# A nanobody against Flavobacterium HslJ

The starting design is a nanobody that sits on a patch of strands and loops of the Flavobacterium heat shock protein HslJ, perhaps just one domain of the full protein.

Target sequence: MSGDKLPYSVRIEIVKEGQSIKLSGCGNYITDFRLHDIWVLEKLNGEIVTSENFARELPNLEINSISNTFMGFAGCNRMNGTIFFEKGLLRFTDVVTTKMACGENNKEVVFLKTLQSTTHYKVENLRLTLTNSSGNKLVFKKVD

Starting nanobody: EVQLVESGGGLVQAGGSLRLSCVASGIEEISSYMAWYRQPPGNERDWVATIYLSRTKYADSVKGRFTVSRDNAKNTLYLQMNSLEPEDTATYYCWDYYDDIWGQGTLVTVSS

Predicted structure:
Amino acid sequence: MSGDKLPYSVRIEIVKEGQSIKLSGCGNYITDFRLHDIWVLEKLNGEIVTSENFARELPNLEINSISNTFMGFAGCNRMNGTIFFEKGLLRFTDVVTTKMACGENNKEVVFLKTLQSTTHYKVENLRLTLTNSSGNKLVFKKVD
Amino acid sequence: EVQLVESGGGLVQAGGSLRLSCVASGIEEISSYMAWYRQPPGNERDWVATIYLSRTKYADSVKGRFTVSRDNAKNTLYLQMNSLEPEDTATYYCWDYYDDIWGQGTLVTVSS
Repeated sequence: MSGDKLPYSVRIEIVKEGQSIKLSGCGNYITDFRLHDIWVLEKLNGEIVTSENFARELPNLEINSISNTFMGFAGCNRMNGTIFFEKGLLRFTDVVTTKMACGENNKEVVFLKTLQSTTHYKVENLRLTLTNSSGNKLVFKKVD
Repeated sequence: EVQLVESGGGLVQAGGSLRLSCVASGIEEISSYMAWYRQPPGNERDWVATIYLSRTKYADSVKGRFTVSRDNAKNTLYLQMNSLEPEDTATYYCWDYYDDIWGQGTLVTVSS
């Protein structure tokens, strides 16, 4: 077990063609690979979003489940940061944005506030749903 | 108002390399979805490469030789062109999908 980077012990048994192979080592939580994709915002707190709510493109989110990073467009500014994944919970941390001035009707502030407070996620039906403890939601559609 | 400006074109011998740049000017940033096209002399504009965030796609004729990339901090799209061939001679354009804006182009000439 590696003492400084992998806080968990892991034991794996692989059974192939009637043979059992046992492995042990150190590990960490593996981020849900289904998150490893590009996602475009479809709904913000139950309402379908349009380009009128944001600048020239809808917010999008690319998650790298291997490096535990994300990047994208927040509706006015570019964003990037890290993700934290443990025990099925998902958080977006160290969020950094560019600092362009946004139009008064642009919903970037609400989008970023909801994203940064996310605690739970669900992937189903080609959608990623992010939810915070207050029940606020972001629904994204998968980009193929 | 957004304008796209390509640069880095020029004359290069076959087998050589060039790196093209596309910089957005004005108050907007390049969008998540950008592409490179090229127009050989006397021909139609052909697709070269597309980039959506970090995801890239290439035309078969350039795959393995050309690499598209982006630097959001510099608001710049790049096209690295290696192992250039005379048939790569063209005016190269960048395209912003969401704004539907083309640059004015940069000429690449590959001599034998």

Residues are numbered sequentially along each chain, without an antibody scheme. CDR1 lies against the target's E57 and R78, CDR2 covers the strands carrying I38, E62 and M71, and CDR3 meets the loop bearing R56 and E57. All structures and binding effects here are computed, not measured. Each mutant is compared with the parent, the best design up to that point.

## The three loops

Y98F removes the hydroxyl from a CDR3 tyrosine that rests on the target's E57. The mutant is predicted to bind far more weakly. No reliable pose emerges, and the tyrosine's contacts do not explain so large a loss. The swap is dropped.

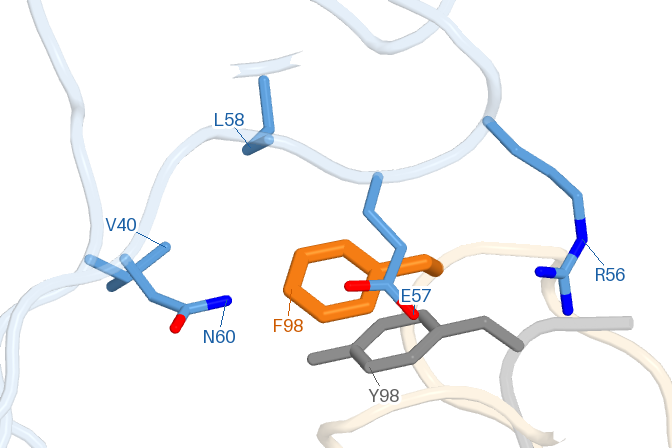
Y98F near target R56 and E57, with the old side chain gray, the new one orange and target residues blue. Here and below, any dashes link polar atoms that lie close in one sampled model; the text goes by what most predictions agree on, which may be fewer bonds.

S32V/L53F changes two loops. The CDR1 serine hydrogen-bonds to target E57, N60 and R78, while the CDR2 leucine lies against I38, N60, E62 and M71. Together the swaps are expected to hurt badly, and the model cannot place the nanobody with confidence. Valine lacks a hydroxyl and phenylalanine adds bulk, so either could be responsible.

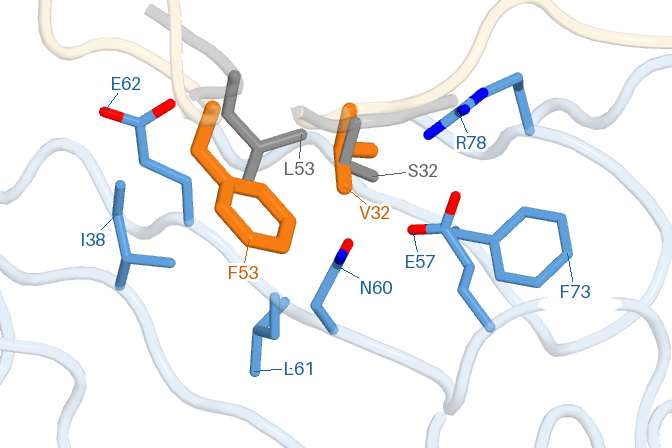
S32V/L53F laid onto the parent's pose, near target I38, E57, N60, E62 and R78.

E29Q/Y98F pairs the phenylalanine with a swap in CDR1. There the glutamate forms a salt bridge with target R78 and hydrogen-bonds to T98 and, through its backbone, to R56. This mutant is expected to be a much stronger binder and becomes the parent.

Q29 gives up the salt bridge and the R56 bond but still packs on R78 and bonds to the target's T98. It adds a hydrogen bond to the C76 backbone and packing on M100. The nanobody's F98 stays on E57, and its framework N72 now touches R78. Since Y98F alone fared poorly, the glutamine appears to drive the gain, probably because an amide can donate a hydrogen bond where a carboxylate cannot.

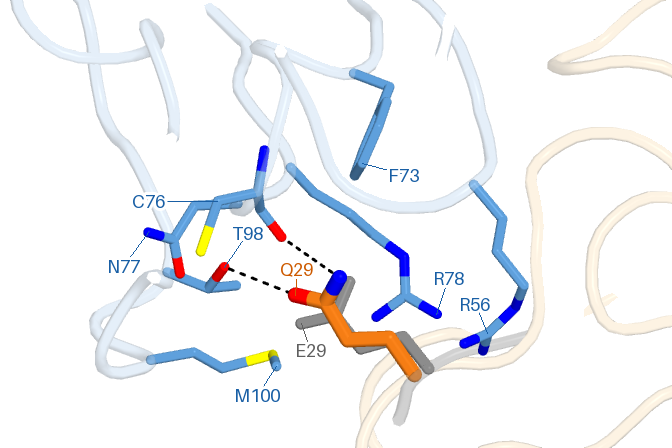
E29Q among target R56, C76, R78, T98 and M100.

D99N neutralizes the CDR3 aspartate that leans on target R56 and forms a salt bridge with it. The prediction is for much weaker binding, with no dependable pose. The lost charge pair may contribute, though that does not establish that it is indispensable. The parent keeps D99.

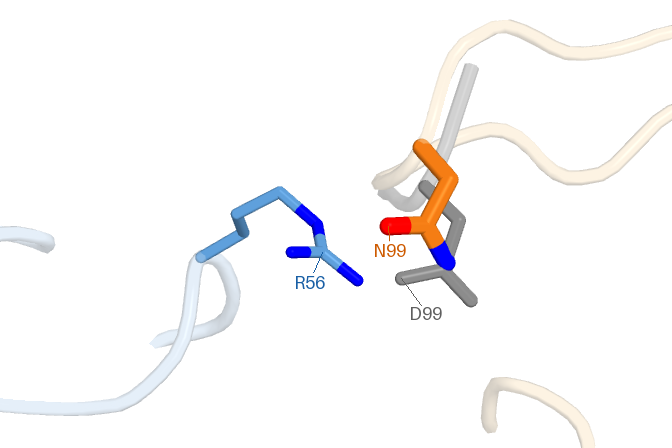
D99N laid onto the parent's pose, beside target R56.

Y52I replaces the CDR2 ring that spans target I38 and V143. It is expected to make a far weaker binder. Isoleucine still touches I38 but loses V143, and a new bond from the nanobody's Q29 to R78 does not compensate. The shorter side chain seems unable to cover this hydrophobic patch.

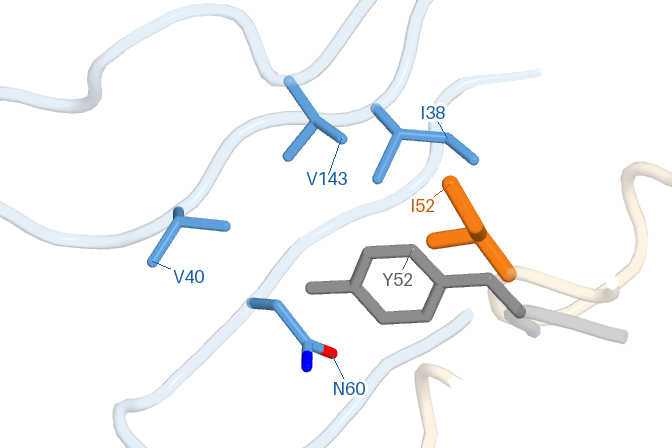
Y52I near target I38, V40 and V143.

S32N enlarges the CDR1 serine, which in this parent bonds to target E57 and N60. This mutant is predicted to bind more weakly. Asparagine presses on E57 and bonds to it and R78, but loses both the backbone bond to E57 and the bond to N60, which the nanobody's Y52 picks up. The small hydroxyl probably lets the loop sit more snugly.

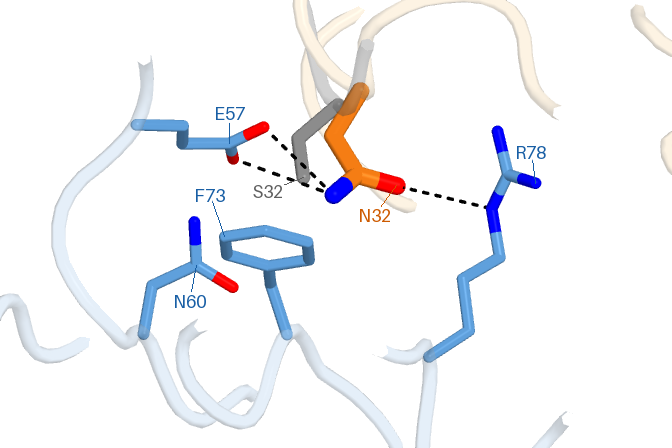
S32N among target E57, N60 and R78.

## CDR3 and the hydrophobic patch

Y97R alters a CDR3 residue with no lasting contact to the target. The swap is expected to help, and it joins E29Q/Y98F in the new parent. The arginine makes no consistent contact either, so the interface offers no direct explanation. An effect on loop shape or overall charge is possible.

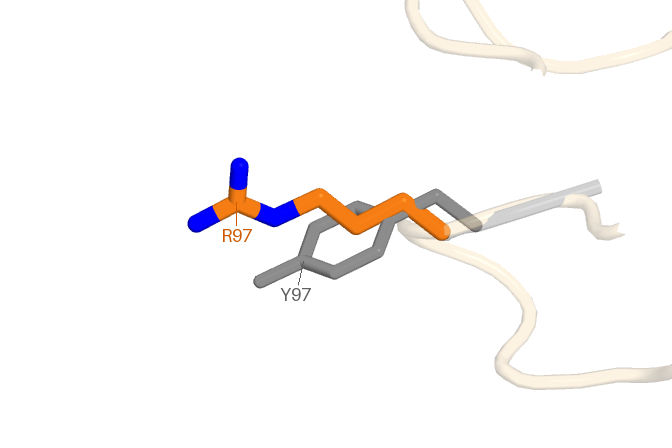
Y97R, with no target residue close enough to draw.

I30W/Y52W introduces two tryptophans, one where CDR1 makes a backbone hydrogen bond to target R78 and one at the ring covering I38 and V143. A weaker binder is expected, and neither swap is kept. W52 holds both contacts and adds V40, and the nanobody's L53 gains G72, but W30 loses the bond and only grazes R78. That loss might outweigh the extra packing, although the two swaps cannot be separated.

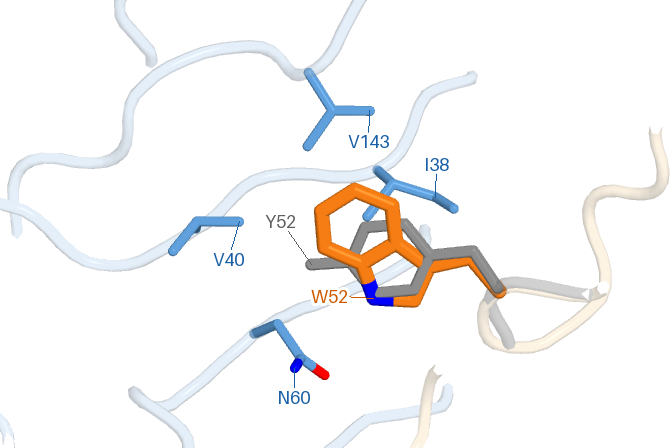
Y52W near target I38, V40 and V143.

F98Y/D99T restores the tyrosine at the ring lying on target E57 and replaces the aspartate paired with R56. Predicted binding is essentially unchanged, so the parent stands. Y98 rests on E57, T99 makes no lasting contact, and the nanobody's L53 again reaches G72. The salt bridge is thus dispensable in this setting, and charge alone is an incomplete explanation for D99N.

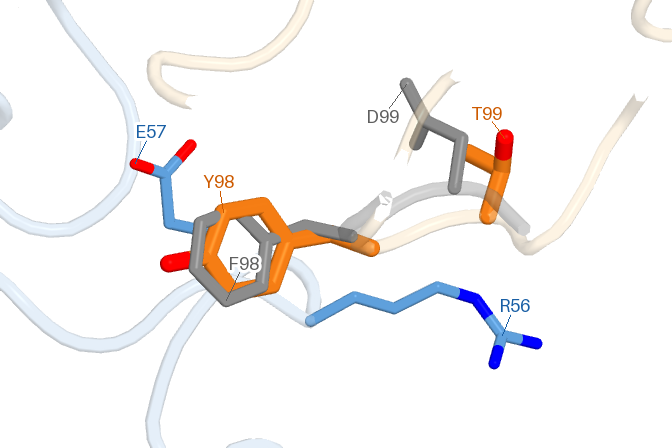
F98Y/D99T beside target R56 and E57.

## CDR1 and CDR2 on either side of target R78

Q29K puts a positive charge in place of the amide that bonds to the target's C76 backbone and T98 and packs on R78 and M100. This is expected to hurt. Lysine preserves the packing but makes neither hydrogen bond, and its charge may be unwelcome beside R78.

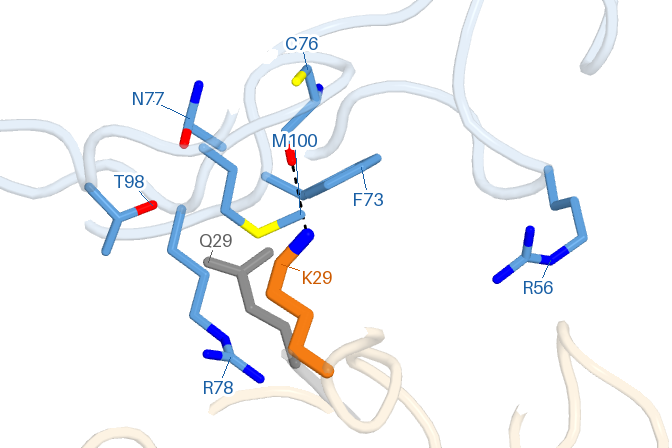
Q29K among target C76, R78, T98 and M100.

L53N makes a polar residue of the leucine lying on target I38, E62 and M71. The mutant is predicted to bind about as tightly as the parent, which is retained. Asparagine leaves I38, stays against E62 and M71, and hydrogen-bonds to N60 and R78. In CDR1, S32 gains a bond to R78 while I30 loses one. The gains and losses appear to balance.

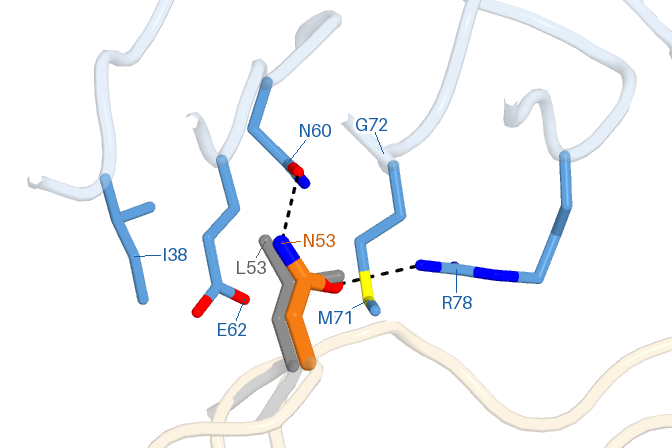
L53N among target I38, N60, E62, M71 and R78.

Q29I/S31I places two branched hydrophobic residues in CDR1, replacing the glutamine bonded to target C76 and T98 and a serine that only brushes E57. Binding is predicted to be much weaker, and no convincing pose is found. Isoleucine cannot supply the amide's bonds, but the swap at 31 may share the blame.

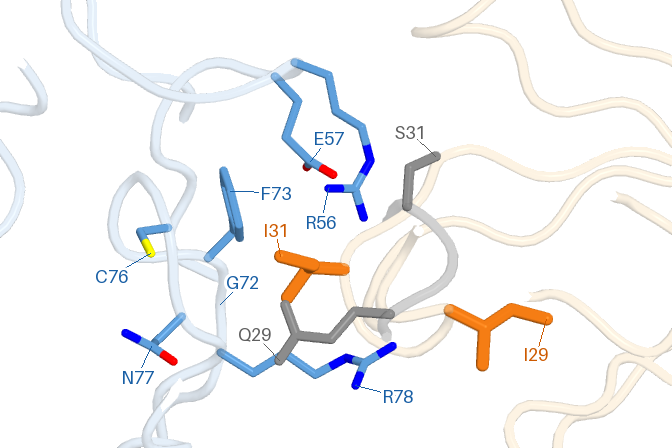
Q29I/S31I laid onto the parent's pose, near target E57, C76 and R78.

Q29D/S54Y changes the same glutamine along with a CDR2 serine whose backbone and side chain both bond to target E62. The pair is expected to hurt severely, and the nanobody's placement becomes uncertain. Aspartate is shorter and lacks the amide donor, while tyrosine may be too large beside E62. Their separate effects are unknown.

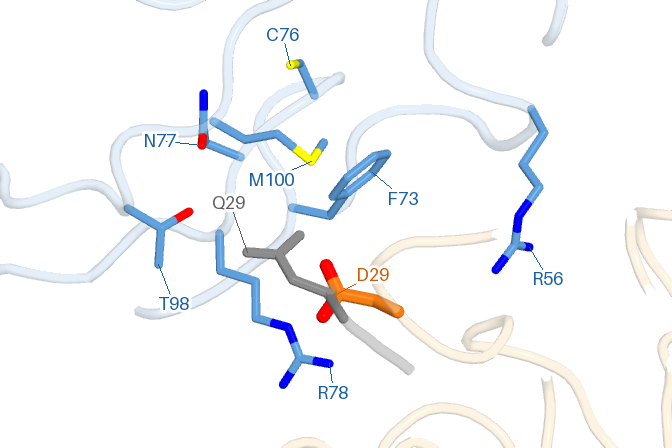
Q29D near target C76, R78, T98 and M100.

Q29W substitutes a large ring for the amide held by target C76 and T98. The result is expected to be a much weaker binder. Tryptophan packs on F73, R78 and M100 and makes a backbone bond to R56, which also gains a salt bridge from the nanobody's D96. However, both glutamine bonds disappear, and the nanobody's L53 comes off M71. As with lysine, packing seems a poor substitute for those bonds.

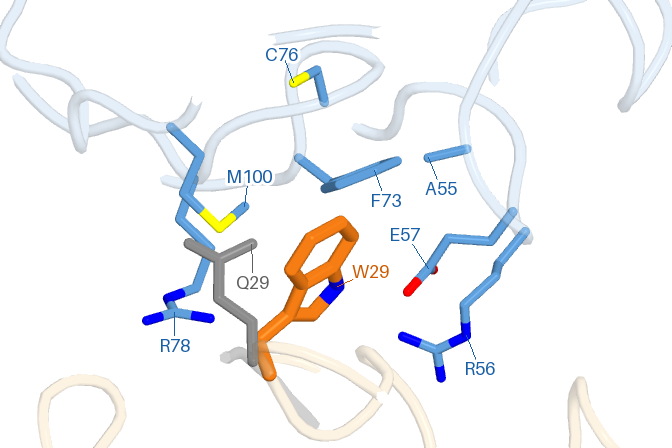
Q29W among target R56, F73, C76, R78 and M100.

L53S shrinks the leucine that covers target I38, E62 and M71. Weaker binding is predicted. Serine bonds to E62 but loses the packing, and the neighboring Y52 slips off I38. Given the result with asparagine, size probably matters more here than hydrophobicity.

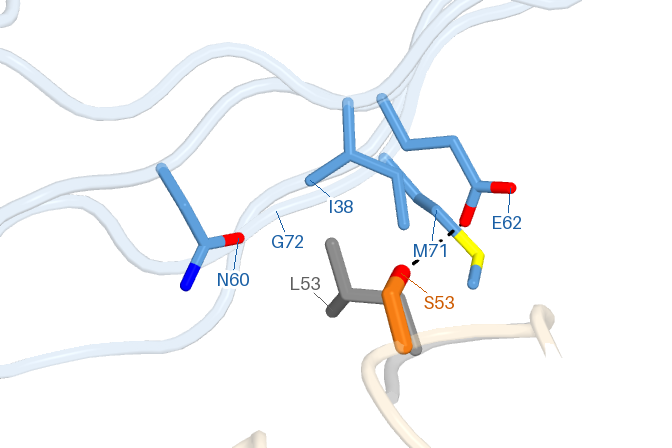
L53S near target I38, E62 and M71.

## The whole interface

The best design is E29Q/Y97R/Y98F. It is predicted to bind far more tightly than the start, with moderate confidence in the modelled interface.

Final nanobody: EVQLVESGGGLVQAGGSLRLSCVASGIEQISSYMAWYRQPPGNERDWVATIYLSRTKYADSVKGRFTVSRDNAKNTLYLQMNSLEPEDTATYYCWDRFDDIWGQGTLVTVSS

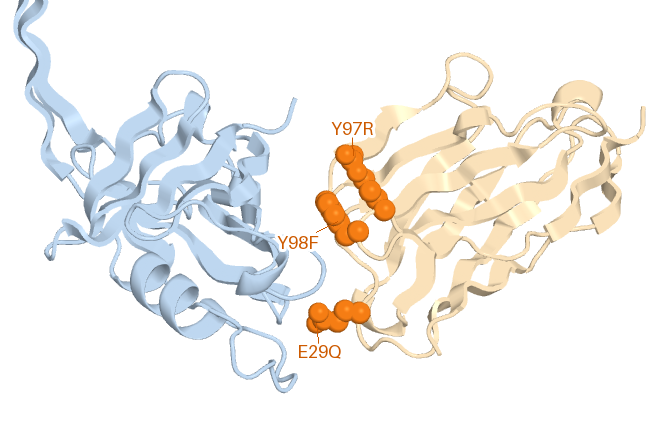
The final complex, with the target pale blue, the nanobody pale orange and the changed side chains as orange spheres.

In CDR1, the predictions favor glutamine at 29, bonding to the target's C76 backbone and T98 while lying on R78 and M100. Charged or bulky replacements fare worse. They also favor a small serine at 32 for target E57 and N60, and keeping I30 with its backbone bond to R78.

In CDR2, they favor tyrosine at 52 across target I38 and V143, and a medium-sized leucine or asparagine at 53 against E62 and M71. The smaller residues tried at these positions are best avoided. The nanobody's S54 bonds to E62 and its R55 pairs with D37, though neither was changed alone.

In CDR3, the predictions favor arginine at 97, for reasons the contacts leave open, and support an aromatic ring at 98 on target E57. Position 99 accepts aspartate facing R56, or threonine alongside Y98, while asparagine is disfavored. Across the interface, well-placed hydrogen bonds and side chains of fitting size appear to count for more than added bulk.